The target is a MORN repeat protein from Chitinophagaceae, possibly a single domain of it, with the sequence: MYKWVFIFSFIFFESFVYSGSFVHRLCQSNEELLYSFTLNRSRKSVCLCKEKEGAYLVYRFGTPDKIELQYPEKPDHTSWRSFIFYGEKRFGGKANAGFGDYWLSFENKHVRYRVYETWNDEDGSTAIGVEVTSNGKRIFLKGDTNSKEGTLLRLDDEAKKMVNSADDEL

The starting design is a 68-residue minibinder with the sequence: DEEEHARRRREGLAEAIEILREIKREGEYLLNPDNPELVEQLEAVADKYGLTIFELVVDFLAAEAAMD

A model of the two together, with the target as the first chain:
């Protein structure tokens, strides 16, 4: 170990690249990032990517060096119907705080994954993450709100392409 | 190899199961503000066996359902 001083910047970056929690963007060059975050205390990111012309939506998890989960595995123009979408929001006014409750879900090998974004302006809270449901049990993997980029609200414009949450209940 | 992957999932869960139970006991969240080491430990098990945390979580939920 040495401090060179100074090395100037000896610190210059090797630790920086791997030392912090920061969001890895997992979208390809033909895709637009819609929503992403890292899981709390993790270096791995959840990313929701849309092909720029709107041909598909895809969920990715992992790091740029290793995509650990992609759904669907082969996105194409039919992939939008593999997602179930819910969104409800209220803008704040004089009498009421704003709030939102958004989620996007898919099922992979009989496991339900639900990516969520909720907020309440009354107390300034935000909650993001992934809910995993299997065999009648569920667990939440919370996201780091300081790492959030984008928003599920952008999916309001694409809602007609996806399964509506009310239809899924039927 | 699918058989090798299945073996890694069984062994990974066996090593991670008490970590996952502790996380679940503190709420419906994997992260526990009072014990951040649990997430680090879970990620270390996942890395050791070449798995994702989702794979460990899915197998855990199946194991919990089978107990009841």

The site is a set of strands bearing the target's Phe61, Val111, Tyr113, Val132, Ile139 and Leu141, a largely hydrophobic surface bordered by its polar Ser42, Lys44, Glu68 and Lys137. The binder lays its third helix across these strands, while its second helix reaches the loop containing target Ser42. All structures and binding effects here are computed rather than measured. Below, residues belong to the binder unless assigned to the target, and the starting design is the first lead.

If Val57 to Thr and Glu64 to Lys are made together in the third helix, predicted binding goes down. In the current lead, Val57 rests against target Val132 and Glu64 grazes target Lys137, whereas the mutant cannot be placed reliably. A hydroxyl in a hydrophobic contact and a positive charge beside a lysine are both plausible costs, but their effects cannot be separated.

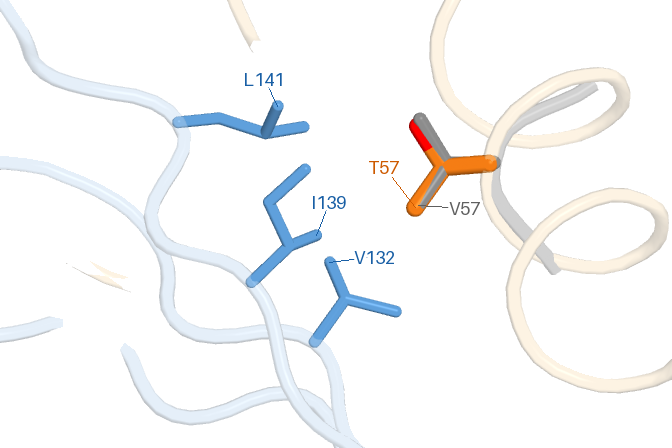
Val57 to Thr, with the old side chain in gray, the new one in orange, and target Val132, Ile139 and Leu141 in blue. Here and below, any dashes link polar atoms that lie close in one sampled model; the text counts only contacts that most of the models share.

In this model, Glu43 to Lys with Asp47 to Gln appears to leave the binder far worse at binding. Both acids lie on the second helix, where Glu43 hydrogen-bonds to target Ser42 and Asp47 brushes target Lys44. No dependable binding mode remains, which suggests that this basic target loop prefers an acidic partner.

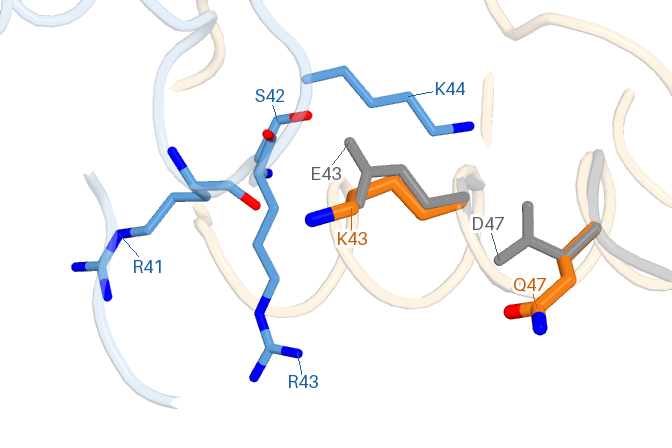
Glu43 to Lys and Asp47 to Gln, overlaid on the earlier pose, with target Arg41, Ser42, Arg43 and Lys44.

Should the third helix carry Leu61 to Met and Ala65 to Phe, affinity is expected to fall sharply. Leu61 nestles among target Val132 to Ser134 and Lys137 to Ile139, and Ala65 meets target Asn135. The mutant's placement is uncertain; either the more flexible methionine or the bulky ring may spoil a close fit.

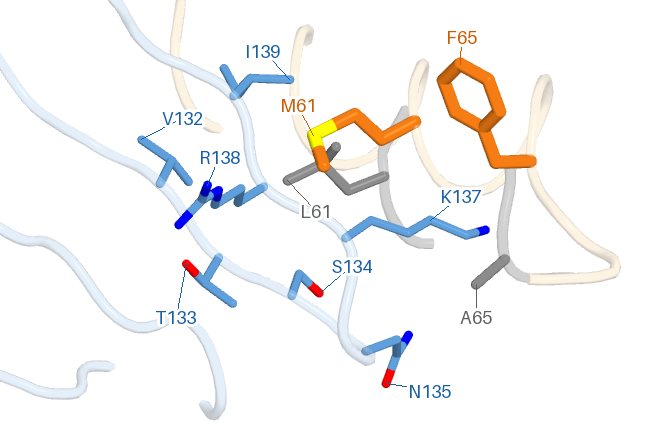
Leu61 to Met and Ala65 to Phe, with target Val132, Asn135, Lys137 and Ile139.

If Tyr29 to Met is made in the loop after the first helix, predicted binding is comparable, and the substitution is not kept. Neither side chain touches the target steadily. The binder nevertheless shifts: Pro33 meets target Arg138 and forms a backbone hydrogen bond with target Phe140, Val39 reaches target Ile139, and Glu43 leaves target Ser42. These gains and losses may cancel.

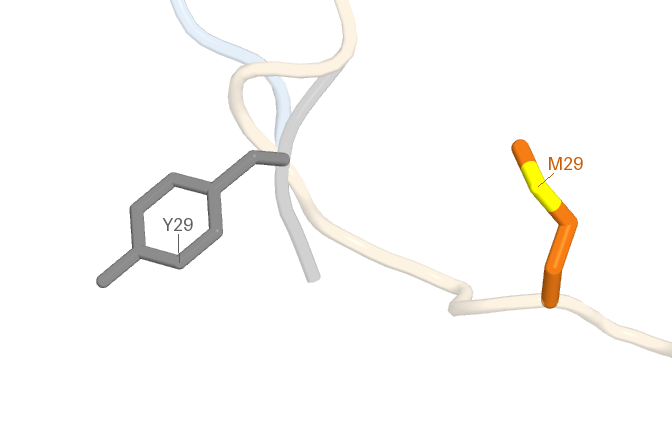
Tyr29 to Met, with the old binder overlaid on the new pose and no target residue near enough to draw.

The mutant combining Glu43 to Arg and Val57 to Gln is predicted to bind far more weakly than the current lead. It replaces both the acid bonded to target Ser42 and the hydrophobic partner of target Val132, and yields no convincing complex. Either change could be responsible.

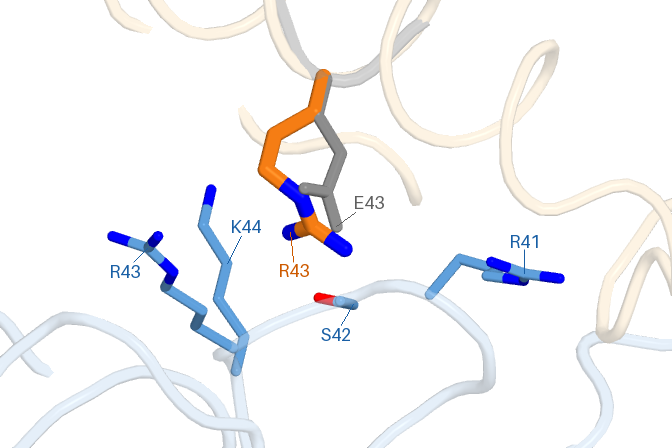
Glu43 to Arg from the double mutant, overlaid on the earlier pose, with target Arg41 through Lys44.

Per the model, Glu43 to Arg alone probably impairs recognition severely. With the carboxylate that bonded to target Ser42 gone, the binder again finds no settled position. This substitution therefore suffices for a large loss, plausibly because it brings positive charge toward target Arg41, Arg43 and Lys44.

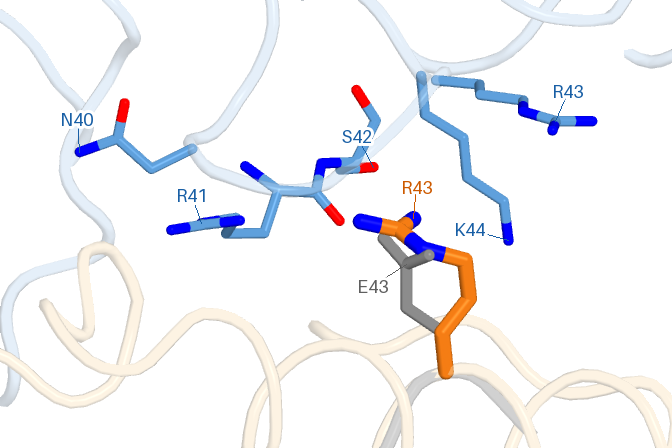
Glu43 to Arg alone, overlaid on the earlier pose, with target Asn40 through Lys44.

Make Ile53 to Leu at the start of the third helix, and predicted binding goes up. Isoleucine contacts only target Phe61; leucine also reaches target Leu141 and forms a backbone hydrogen bond to target Glu68. Elsewhere, Asp34 meets target Lys142 and Val39 meets target Ile139. Moving the side-chain branch away from the backbone may seat the helix better. This mutant becomes the current lead.

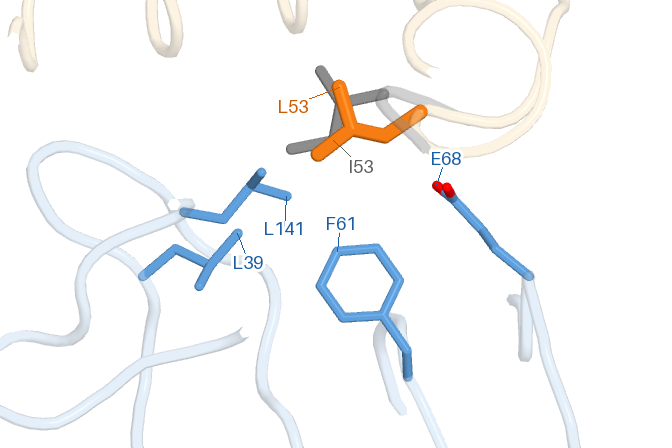
Ile53 to Leu, with target Leu39, Phe61, Glu68 and Leu141.

As modelled, Leu53 to Asn with Leu61 to Glu appears to leave the binder much worse at binding. Leu53 covers target Phe61 and Leu141, and Leu61 covers target Val132 and Ile139, but their polar replacements give no trustworthy arrangement. Burying an amide and a carboxylate on these surfaces would probably be costly.

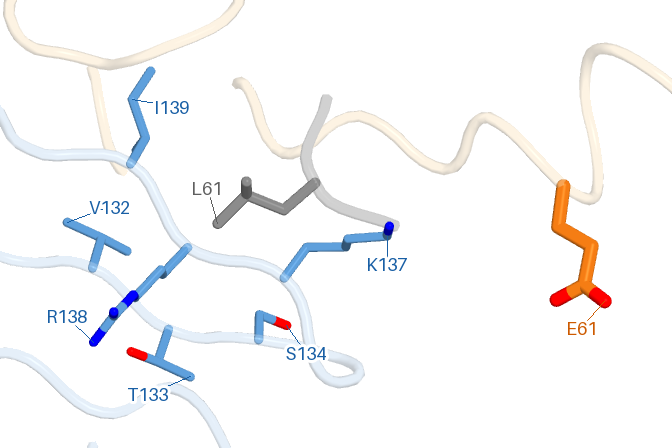
Leu61 to Glu from the double mutant, overlaid on the earlier pose, with target Val132, Lys137 and Ile139.

Should the binder carry Ala65 to Asp, near the end of the third helix, its computed affinity falls. In the current lead, alanine touches target Asn135 and Lys137. Aspartate keeps only the lysine contact, and Glu64 loses its own contact with that lysine. Together with the earlier mutant containing phenylalanine here, this hints that a small side chain fits best.

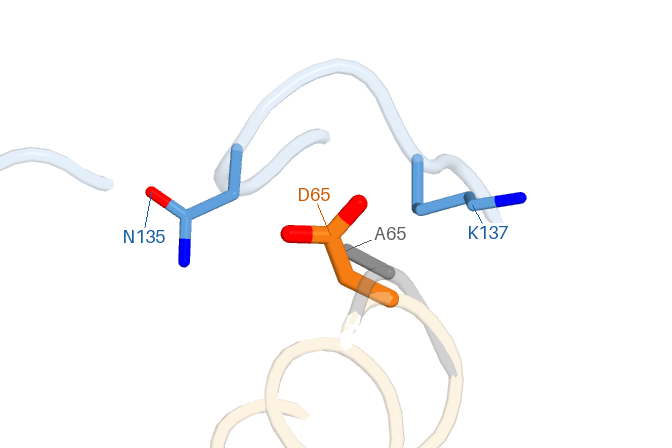
Ala65 to Asp, with target Asn135 and Lys137.

If Pro33 to Leu and Ala62 to Arg are made, binding is expected to be far poorer. Pro33, in the loop, only skims target Arg138 to Phe140, and Ala62, in the third helix, lies at the fringe of target Asn135. Such light contacts do not explain why the mutant lacks a credible placement, although lost loop rigidity or added bulk and charge might.

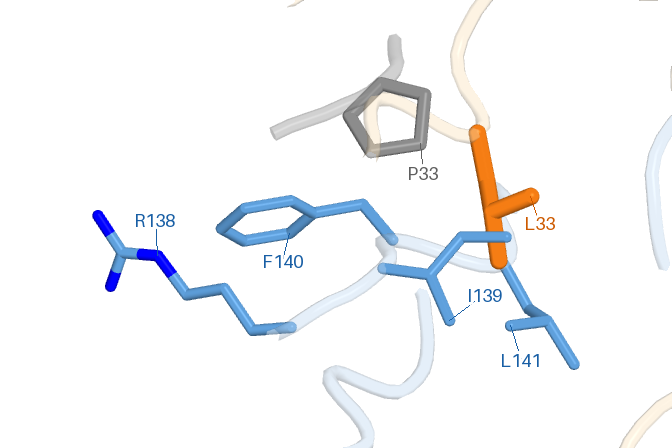
Pro33 to Leu, overlaid on the earlier pose, with target Arg138 through Leu141.

The Asp47 to Ala mutant is predicted to show much weaker binding than the current lead. By this stage Asp47 forms a salt bridge from the second helix to target Lys44. Alanine cannot do so, and the complex becomes ill defined, again suggesting that negative charge helps near this loop.

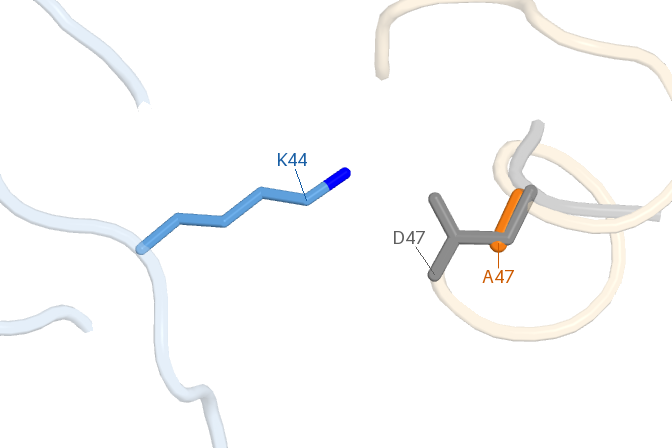
Asp47 to Ala, overlaid on the earlier pose, with target Lys44.

Per the model, Phe54 to Leu in the third helix probably enhances recognition. Leucine retains the contacts with target Phe61, Leu69 and Tyr113, gives up target Val132 and Leu141, and adds a backbone hydrogen bond to target Glu68. Leu53 trades target Phe61 for target Lys44, Val57 leaves target Val132, and the Asp47 salt bridge disappears, so that bridge is dispensable in this arrangement. The smaller side chain may let the helix settle against target Glu68. This mutant, which retains Leu53, becomes the current lead.

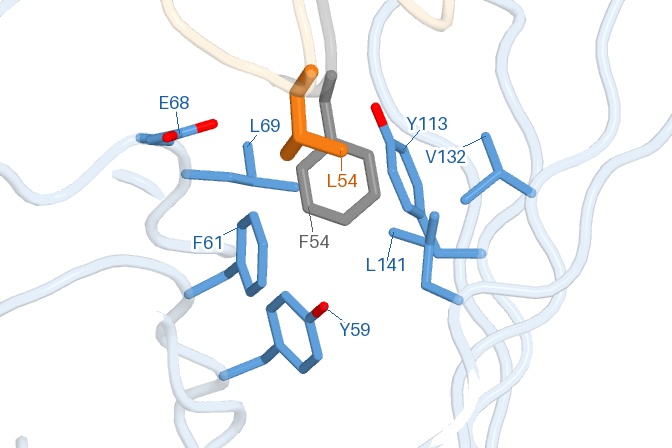
Phe54 to Leu, with target Phe61, Glu68, Leu69, Tyr113, Val132 and Leu141.

If Val39 to Ile is made in the second helix, predicted binding stays put. Both side chains lie against target Ile139 and Leu141, so the extra carbon seems to add little. Asp34 gains a salt bridge to target Lys142 without evident benefit, and the current lead is unchanged.

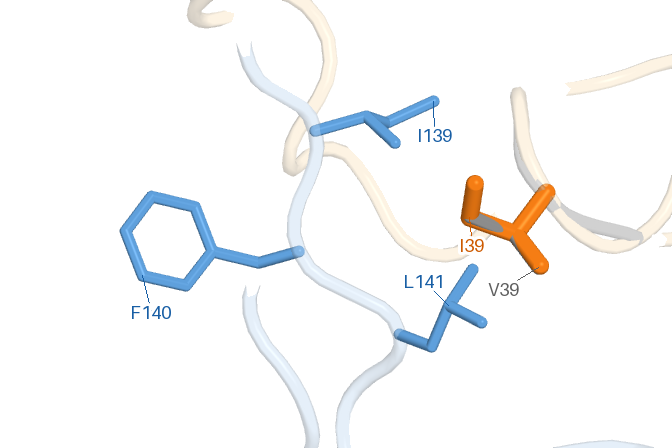
Val39 to Ile, with the old binder overlaid on the new pose, beside target Ile139, Phe140 and Leu141.

In this model, Glu43 to Lys by itself appears to weaken binding greatly. The glutamate now makes both a hydrogen bond to target Ser42 and a salt bridge to target Lys44, while the lysine mutant has no reliable binding mode. Lysine and arginine thus behave alike here, consistent with repulsion by the basic loop.

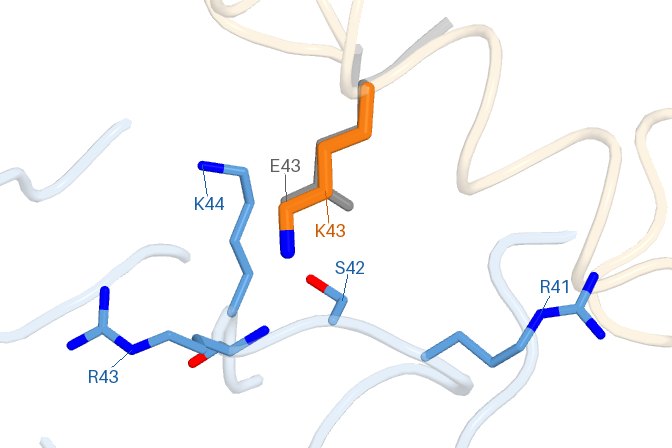
Glu43 to Lys, overlaid on the earlier pose, with target Arg41 through Lys44.

Should the binder carry Leu61 to Glu alone, its predicted affinity drops steeply. Leucine fits against target Val132, Ser134 and Lys137 to Ile139; with glutamate, the binder's position is unresolved. Despite the basic residues nearby, this patch seems to require a nonpolar side chain.

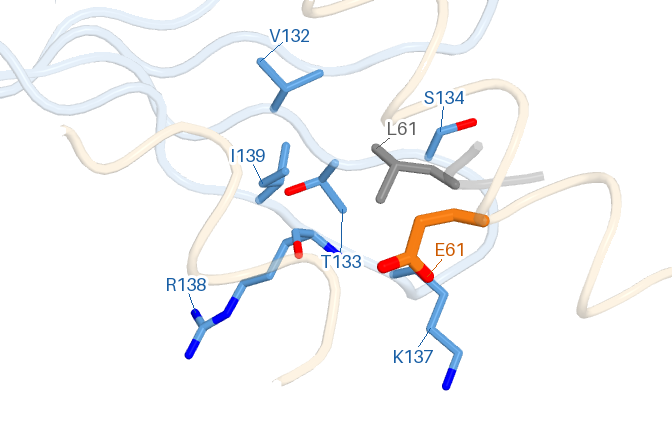
Leu61 to Glu alone, overlaid on the earlier pose, with target Val132, Ser134 and Lys137 through Ile139.

If Tyr29 to Gly and Leu61 to Trp are made, modelled binding is far poorer. Position 29 still has no steady contact, and tryptophan keeps the leucine's partners while adding target Thr133. However, Leu38, Val39 and Leu53 lose target Ile139, Leu141 and Lys44, respectively. Leu51 gains a backbone hydrogen bond to target Lys66, and Asp47 regains its salt bridge but approaches the like charge of target Glu68. The large ring may displace the binder, or glycine may loosen the loop.

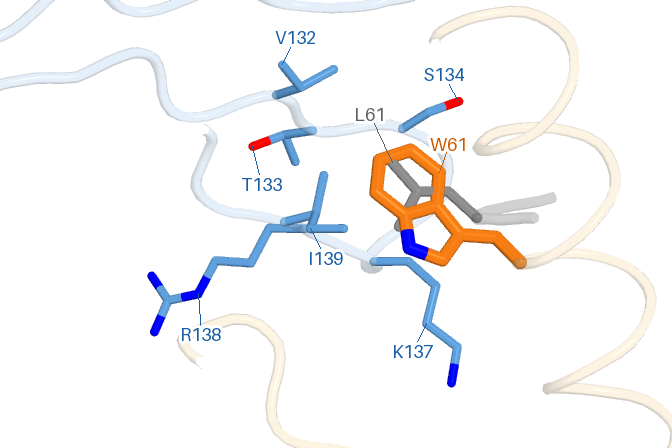
Leu61 to Trp, with target Val132 through Ser134 and Lys137 through Ile139.

The Asp34 to Glu mutant is expected to bind on par with the current lead, and is not carried forward. From the loop, aspartate touches target Lys142; the longer glutamate forms a salt bridge with it and also reaches target Phe140. Competition from water and added flexibility may offset these gains.

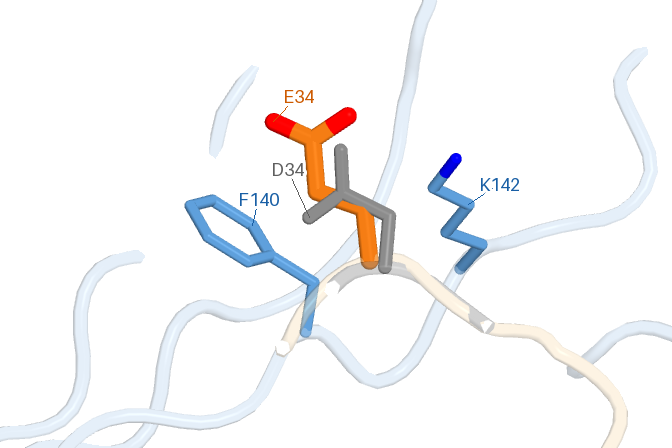
Asp34 to Glu, with target Phe140 and Lys142.

Per the model, Ile23 to Lys with Leu54 to Gln probably improves recognition. Position 23, in the first helix, has no steady target contact before or after. Gln54 preserves the contacts with target Phe61 and Leu69 and the backbone bond to target Glu68, now also leans on that glutamate, and hydrogen-bonds to target Tyr113 where leucine only touched it. An amide may suit this partly polar spot, but neither substitution is tested alone. Both are kept.

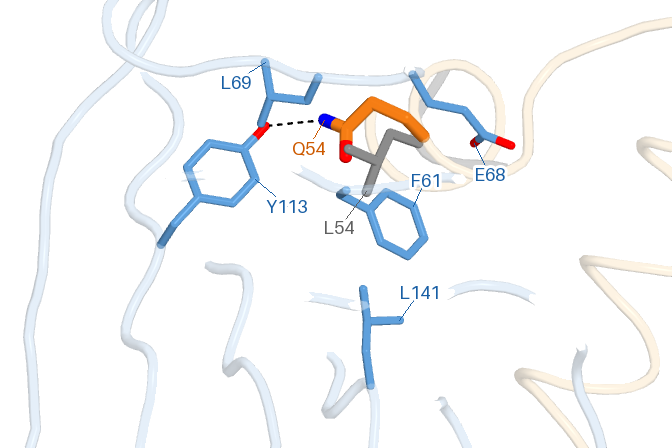
Leu54 to Gln, with target Phe61, Glu68, Leu69, Tyr113 and Leu141.

This last mutant is the best design overall and is predicted to bind far better than the start. It carries Ile23 to Lys, Ile53 to Leu and Phe54 to Gln, giving the sequence: DEEEHARRRREGLAEAIEILREKKREGEYLLNPDNPELVEQLEAVADKYGLTLQELVVDFLAAEAAMD

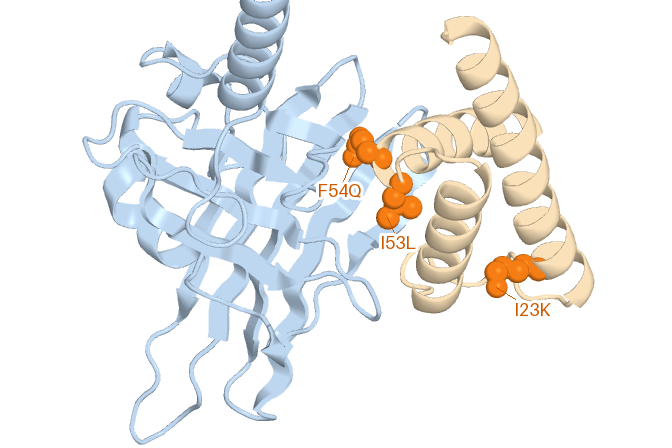
The final complex, with the target in pale blue, the binder in pale orange, and the substituted Lys23, Leu53 and Gln54 as orange spheres.

For this target, the predictions favor a third helix held at two places. At its start, they prefer leucine at position 53 and something smaller than phenylalanine at 54, either leucine or, alongside Lys23, glutamine, with both positions making backbone hydrogen bonds to target Glu68. Farther along, they prefer Leu61 against target Val132 and Ile139, and a small alanine at 65. The second helix supplies hydrophobic Leu38 and Val39 for target Ile139, and acids for the basic loop: Glu43 for target Ser42 and Lys44, the untested Glu40 for target Arg41, and Asp47, whose removal is costly while it bridges to target Lys44. The predictions disfavor positive charge at 43 and acids at 61 or 65 and, less certainly because they appear only in pairs, methionine or tryptophan at 61 and polar residues at 57. An extra salt bridge to target Lys142 brings no clear predicted gain.